# Shaping a minibinder against a helix-turn-helix protein

The target, a helix-turn-helix domain-containing protein from Comamonadaceae: MTRLKLIRQHLGVTQTVLGQALGCVQGGIAAYESGRDLPRKRAEKLIEFAATKGCRLTFDHVYGDLPLPSYRMEAVVAGVACD

The starting binder, 94 residues long: SKAARERRLMRMGREDLESAKRAAKLLRQKIKKFKLEKSKKLQKLMKKIDKLIAQIQKLVKKDDPKYIPKIQKLVRQAVQVMSKTVDEIKRLIQ

In silico complex, binder last:
Amino acid sequence: MTRLKLIRQHLGVTQTVLGQALGCVQGGIAAYESGRDLPRKRAEKLIEFAATKGCRLTFDHVYGDLPLPSYRMEAVVAGVACD
Amino acid sequence: SKAARERRLMRMGREDLESAKRAAKLLRQKIKKFKLEKSKKLQKLMKKIDKLIAQIQKLVKKDDPKYIPKIQKLVRQAVQVMSKTVDEIKRLIQ
Repeated sequence: MTRLKLIRQHLGVTQTVLGQALGCVQGGIAAYESGRDLPRKRAEKLIEFAATKGCRLTFDHVYGDLPLPSYRMEAVVAGVACD
Repeated sequence: SKAARERRLMRMGREDLESAKRAAKLLRQKIKKFKLEKSKKLQKLMKKIDKLIAQIQKLVKKDDPKYIPKIQKLVRQAVQVMSKTVDEIKRLIQ
């Protein structure tokens, strides 16, 4: 559906890049963006991918109409403190 | 509505700006903690982050929805440069 396209555009990535993150080909992303139901396991991978970009999504963002969140850039930088 | 969406996106831009400022501060604290201040690569990356933040701040201050796409593009660039900076710090610590 258009929901996944909104999320992809929010993240600023191509269908090919998103496909690599979700474990499917670009054509599979195109099908999901045209209305094919997104399986829960691919939604989980989407949420993980978005988190690496500082975008904290929930299933309500992926399957619902919750407004997409602002970036949390602190989360991107959090991993360097190792002692 | 269009106006409500534009208000939400401008608020998001302000939130992204403040998040970028906090993240830059954290990066500087980590550079100091690990004694990496003399790294020319980190200096260049942090300078680029500061420049992106300044550009975002300038556009956010204009408070004009026509700049929303540019603000979003600059925010994504800031995230990318911050990620590269984290990678470089990790490389130098090893």

The binder's first and third helices face a site comprising the target's Q9 to G12, T52 and K53, and much of the stretch from L68 to A81. All structures and verdicts here come from computed predictions, not binding measurements. Each step mutates the current lead, initially the starting binder.

## 1. Binder positions 12 and 82

If we make M to Q at position 12 and M to I at position 82, do we lose affinity? No, we are predicted to gain it. The binder's M12 rested against target H10 and S70. Glutamine keeps the S70 contact and hydrogen-bonds to the backbone of L68 and P69, plausibly suiting this loop's available polar groups. Isoleucine, like methionine, packs against target M73. Neither mutation is tested alone, and both carry forward.

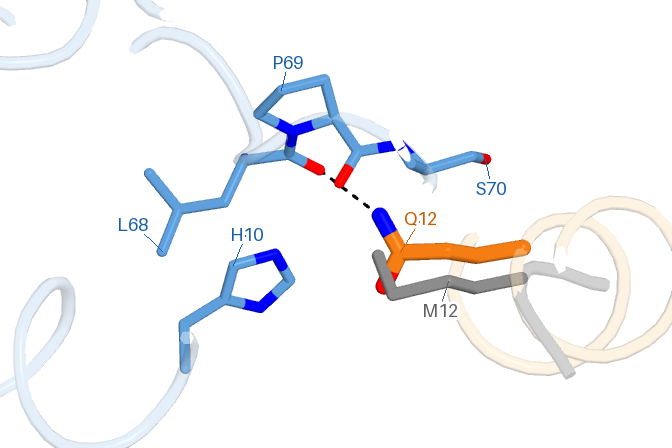
M to Q at position 12 near target H10, L68, P69 and S70, with the old side chain gray, the new orange and target residues blue. The close-ups each come from a single predicted structure, whose polar contacts are dashed; a bond that most other predictions lack is treated as absent in the text.

## 2. Binder position 76

What's the verdict on R to F at position 76? Very unfavourable, with much weaker predicted binding. Arginine only grazes target Q9 to G12 and Y71, yet phenylalanine leaves no reliable binding pose. Such light contacts do not explain the loss. The current lead stands.

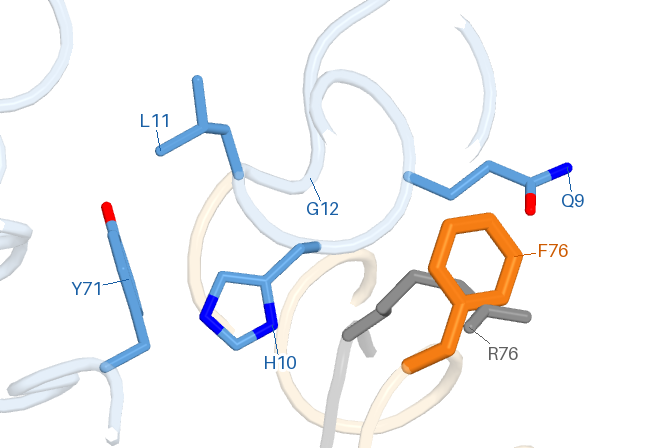
R to F at position 76 beside target Q9 to G12 and Y71.

## 3. Binder positions 16 and 83

Are D to N at position 16 and S to Q at position 83 expected to enhance or reduce affinity? They are expected to enhance it. Asparagine retains aspartate's hydrogen bond to the target's Y71 backbone, without the charge. Serine had no stable contact, whereas the longer glutamine hydrogen-bonds to target K53 and the T52 backbone and lies against K53. That reach may help, though credit belongs to the pair. Both are kept.

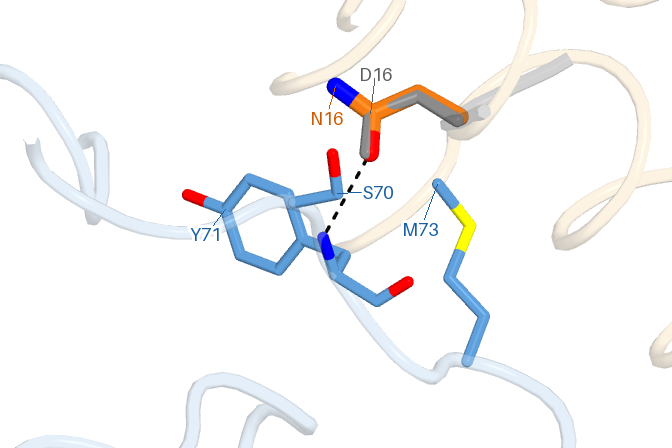
D to N at position 16 with target S70, Y71 and M73.

## 4. Binder positions 23 and 79

Is A to H at position 23 with V to Y at position 79 a gain or a loss for binding? Seemingly a large loss, as modelled. The binder's A23 sits against target M73, and its V79 against K53, Y71 and M73. With rings at both positions, no convincing complex emerges, perhaps through crowding around M73. Neither is kept.

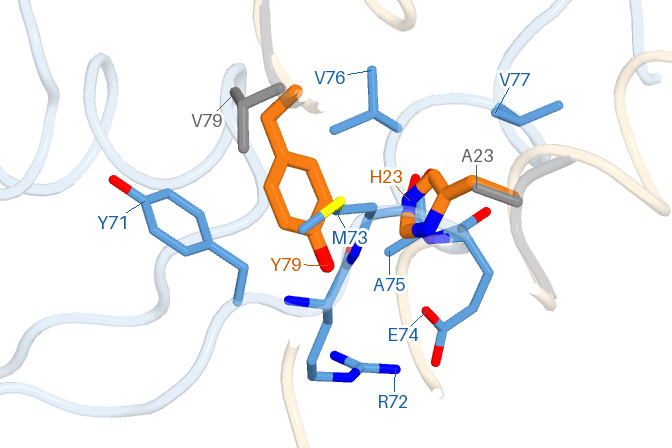
V to Y at position 79 and A to H at position 23, overlaid on the earlier pose, with target Y71 to V77.

## 5. Binder position 80

If we make Q to D at position 80, does affinity fall? No, predicted affinity rises. Glutamine's hydrogen bond to the target's G12 backbone gives way to a salt bridge with target K53. Pairing a carboxylate with that positive lysine probably explains the benefit of this single mutation, which joins the current lead.

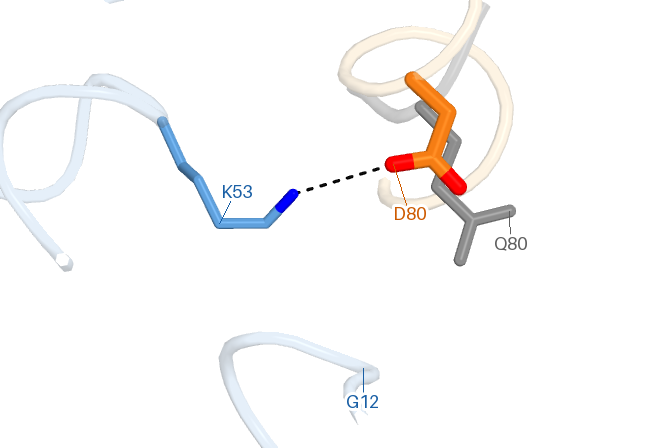
Q to D at position 80 with target G12 and K53.

## 6. Binder positions 20 and 79

What's the verdict on A to W at position 20 with V to Y at position 79? Strongly unfavourable for predicted binding. The binder's A20 and V79 both touch target M73, and their aromatic replacements yield no dependable pose. Crowding is again plausible, but either ring could be responsible. Both are dropped.

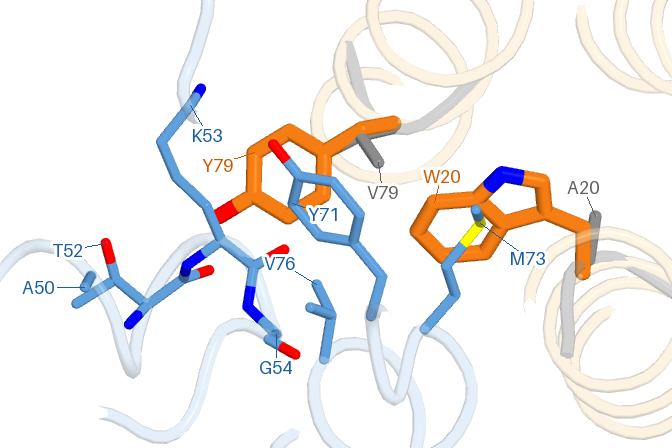
V to Y at position 79 and A to W at position 20, overlaid on the earlier pose, near target K53, Y71 and M73.

## 7. Binder positions 26 and 79

Should L to W at position 26 with V to I at position 79 enhance or reduce affinity? It is expected to reduce it sharply. Tryptophan keeps leucine's target partners, V77 and A78, and isoleucine keeps valine's. Elsewhere, however, binder N16 loses target S70, binder K30 loses V77, and binder Q83 loses its hydrogen bond to K53. The added bulk may unsettle the overall fit. The current lead stays.

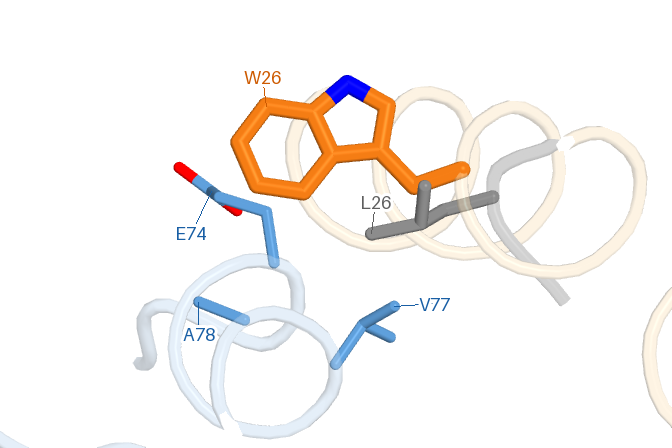
L to W at position 26 beside target E74, V77 and A78.

## 8. Binder positions 8, 12, 22 and 83

Does binding gain or lose from R to K at position 8, Q to A at 12, R to V at 22 and Q to G at 83? It loses heavily in the prediction, with no trustworthy pose. The binder's R8 touched target P67. The other mutations remove side chains that hydrogen-bonded to target L68, formed a salt bridge with E74, and engaged T52 and K53. Glycine may also loosen the third helix. None can be singled out, and none is kept.

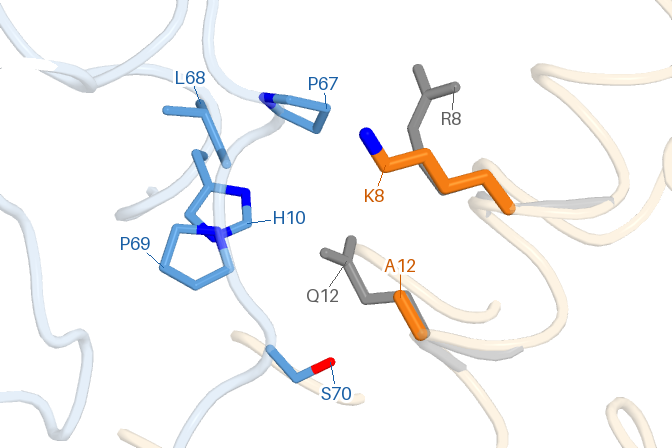
Q to A at position 12 and R to K at position 8, overlaid on the earlier pose, with target H10 and P67 to S70.

## 9. Binder positions 80 and 83

If we make D to F at position 80 and Q to N at position 83, do we lose affinity? Yes, predicted affinity falls steeply. Phenylalanine gives up the salt bridge to target K53 and finds no lasting partner. The shorter asparagine bonds to the target's G12 backbone instead of T52 and K53. Binder V79 also leaves K53, so releasing this lysine may be the cost. Both mutations are discarded.

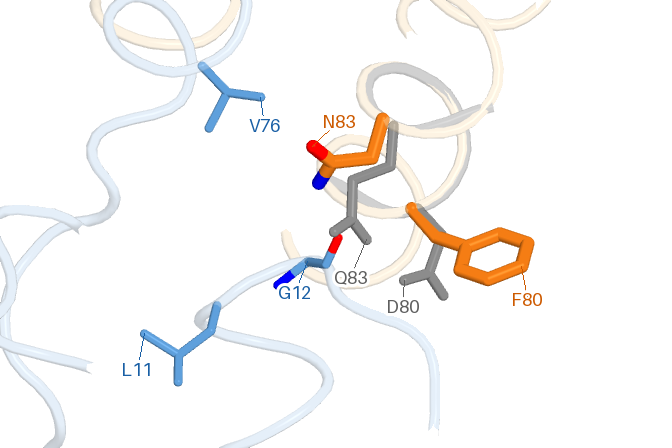
Q to N at position 83 and D to F at position 80, with the old binder overlaid on the new pose, near target L11, G12 and V76.

## 10. Binder positions 12, 19, 20 and 34

What's the verdict on Q to M at position 12, S to M at 19, A to I at 20 and F to S at 34? Unfavourable, with far weaker modelled binding and no reliable pose. Methionine cannot reproduce serine's hydrogen bonds to target E74 and the Y71 and M73 backbone, or glutamine's to L68. Isoleucine adds bulk beside M73, while the binder's F34 only brushed target A81. The causes cannot be separated, and the current lead holds.

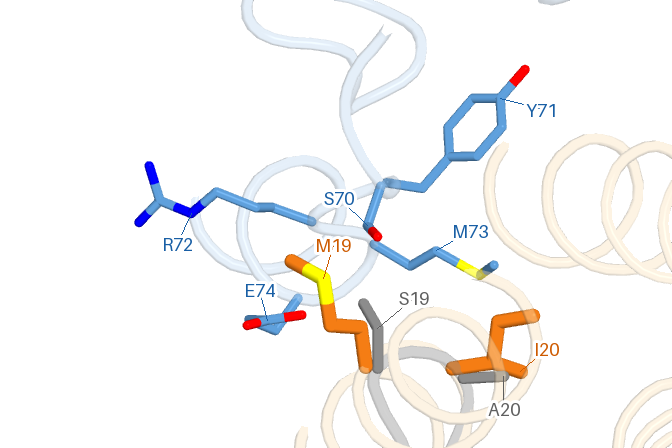
S to M at position 19 and A to I at position 20, overlaid on the earlier pose, with target S70 to E74.

## 11. Binder positions 30 and 86

Are K to R at position 30 and V to L at position 86 expected to enhance or reduce affinity? To reduce it greatly, by prediction. The binder's K30 lies against target V77 and V80, and its V86 against those two and V76. The replacements are chemically similar but larger, and no credible complex forms, hinting at limited room. Neither carries forward.

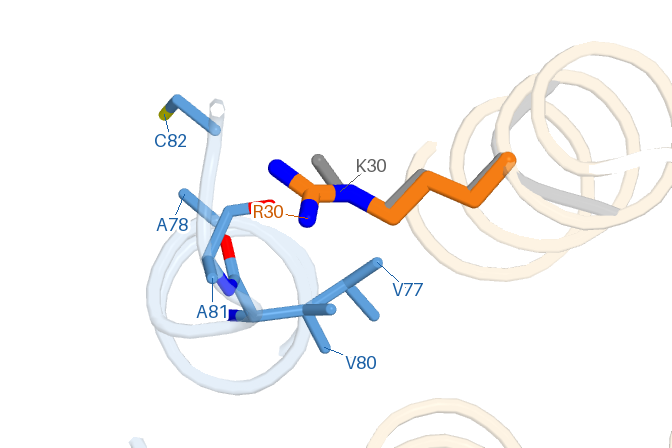
K to R at position 30, overlaid on the earlier pose, near target V77, A78 and V80 to C82.

## 12. Binder position 75

Is V to L at position 75 a gain or a loss for binding? Seemingly a major loss, as computed. Valine packs against target Y71, whereas leucine merely skims M73. Binder L26, K30 and Q83 also lose contacts with target A78, V77 and T52, respectively. Both side chains are hydrophobic, so shape probably matters here. Valine stays.

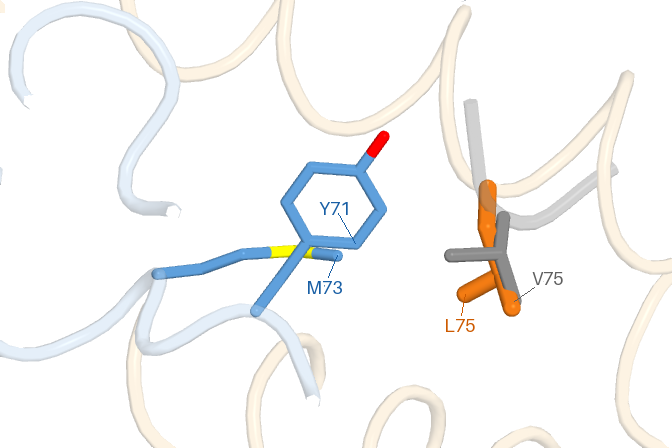
V to L at position 75 with target Y71 and M73.

## 13. Binder positions 67, 76, 81 and 82

If we make Y to D at position 67, R to F at 76, V to A at 81 and I to V at 82, do we lose affinity? No, a gain is predicted. Arginine touched target G12, while phenylalanine covers H10, L11 and G12. Binder positions 67 and 81 make no persistent contact before or after, and shortening position 82 lightens its contact with target M73.

Phenylalanine alone fared very badly in step 2, so its effect appears to depend on the surrounding sequence. No single mutation earns the credit, and all four enter the current lead.

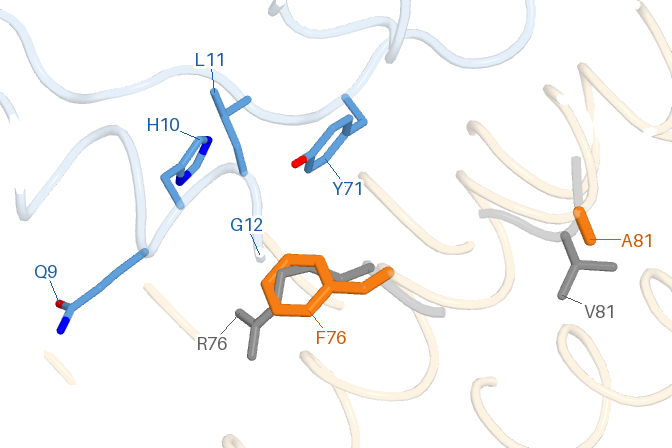
R to F at position 76 and V to A at position 81, with target Q9 to G12 and Y71.

## 14. Binder positions 20 and 23

What's the verdict on A to I at position 20 with A to W at position 23? Highly unfavourable for predicted binding. Both alanines touched target M73. Isoleucine loses that contact, while tryptophan spreads across Y71 to E74 and V77. Meanwhile, binder S19 loses its hydrogen bond to the Y71 backbone, and binder N16 stops packing on Y71. Broader contact seemingly comes at the expense of close fit. The alanines remain.

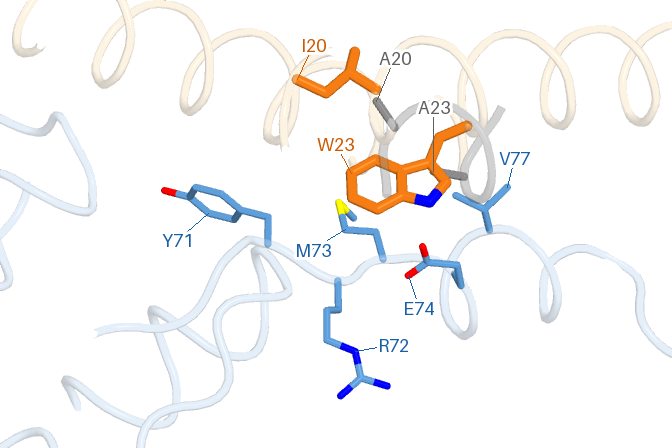
A to W at position 23 and A to I at position 20, with target Y71 to E74 and V77.

## 15. Binder positions 23 and 27

Should A to Y at position 23 with L to M at position 27 enhance or reduce affinity? A steep reduction is expected. The binder's A23 meets target M73 and its L27 meets V77, but the variant has no dependable pose. Crowding would fit all the variants with a ring at position 23, although each carries another mutation. The current lead is unchanged.

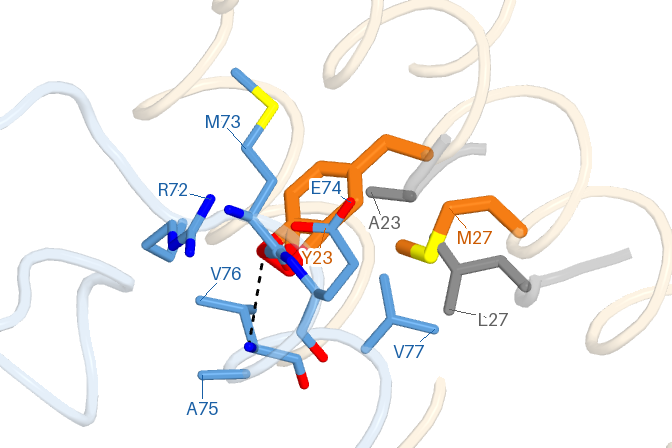
A to Y at position 23 and L to M at position 27, with target R72 to V77.

## 16. Binder positions 20 and 27

Is A to L at position 20 with L to K at position 27 a gain or a loss for binding? Seemingly a severe loss, with no convincing modelled complex. Leucine enlarges the small contact with target M73, and lysine brings charge to where leucine met the hydrophobic V77. Either could disturb the fit, and neither is kept.

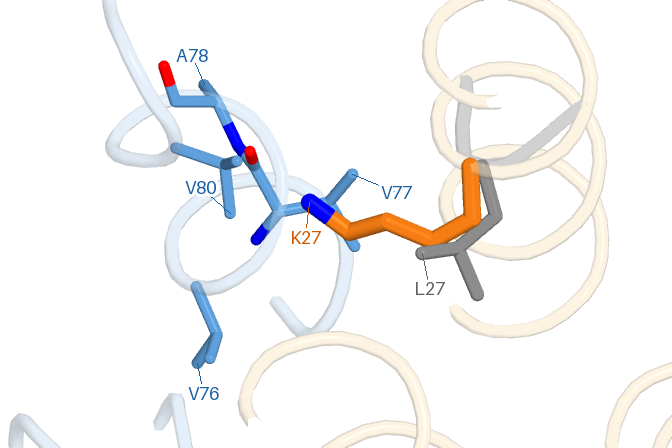
L to K at position 27, overlaid on the earlier pose, with target V76, V77, A78 and V80.

## The resulting design

The best design comes from step 13 and includes the mutations retained from steps 1, 3 and 5. Its predicted binding is far better than the starting binder's, and its interface is modelled with confidence.

Its sequence: SKAARERRLMRQGRENLESAKRAAKLLRQKIKKFKLEKSKKLQKLMKKIDKLIAQIQKLVKKDDPKDIPKIQKLVFQAVDAVQKTVDEIKRLIQ

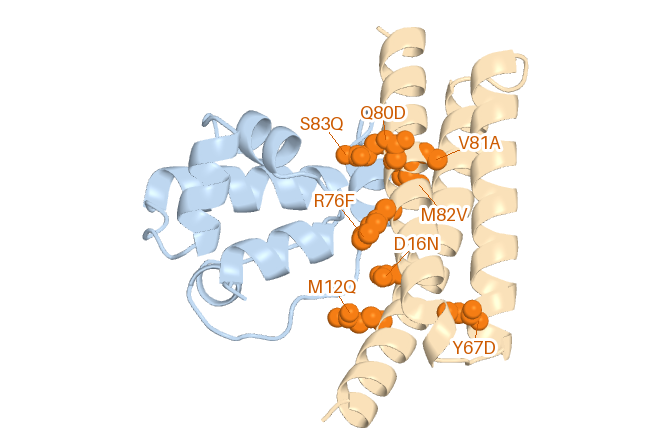
The final complex, with the target pale blue, the binder pale orange and side chains that differ from the start as orange spheres.

## What this target wants

Along the first helix, the predictions favor polar side chains facing the target's L68 to E74 stretch. Binder Q12, N16 and S19 hydrogen-bond to its backbone, E15 bonds to S70, and R22 pairs with E74. Near target T52 and K53, they favor glutamine's reach at binder position 83 and aspartate at 80, although the latter's salt bridge is not evident in the final model.

Around target Y71 and M73, the predictions favor compact nonpolar residues: alanine at binder positions 20 and 23, and valine at 75 and 79. Binder L26, L27 and V86 cover the hydrophobic surface from target V76 to V80, with K30 alongside. Phenylalanine at binder position 76 suits target H10 to G12 only in some sequence contexts.

The predictions argue against enlarging these snug nonpolar contacts, even conservatively, or removing the polar anchors. Most of that evidence comes from combined mutations, with position 75 the clearest isolated warning about fit.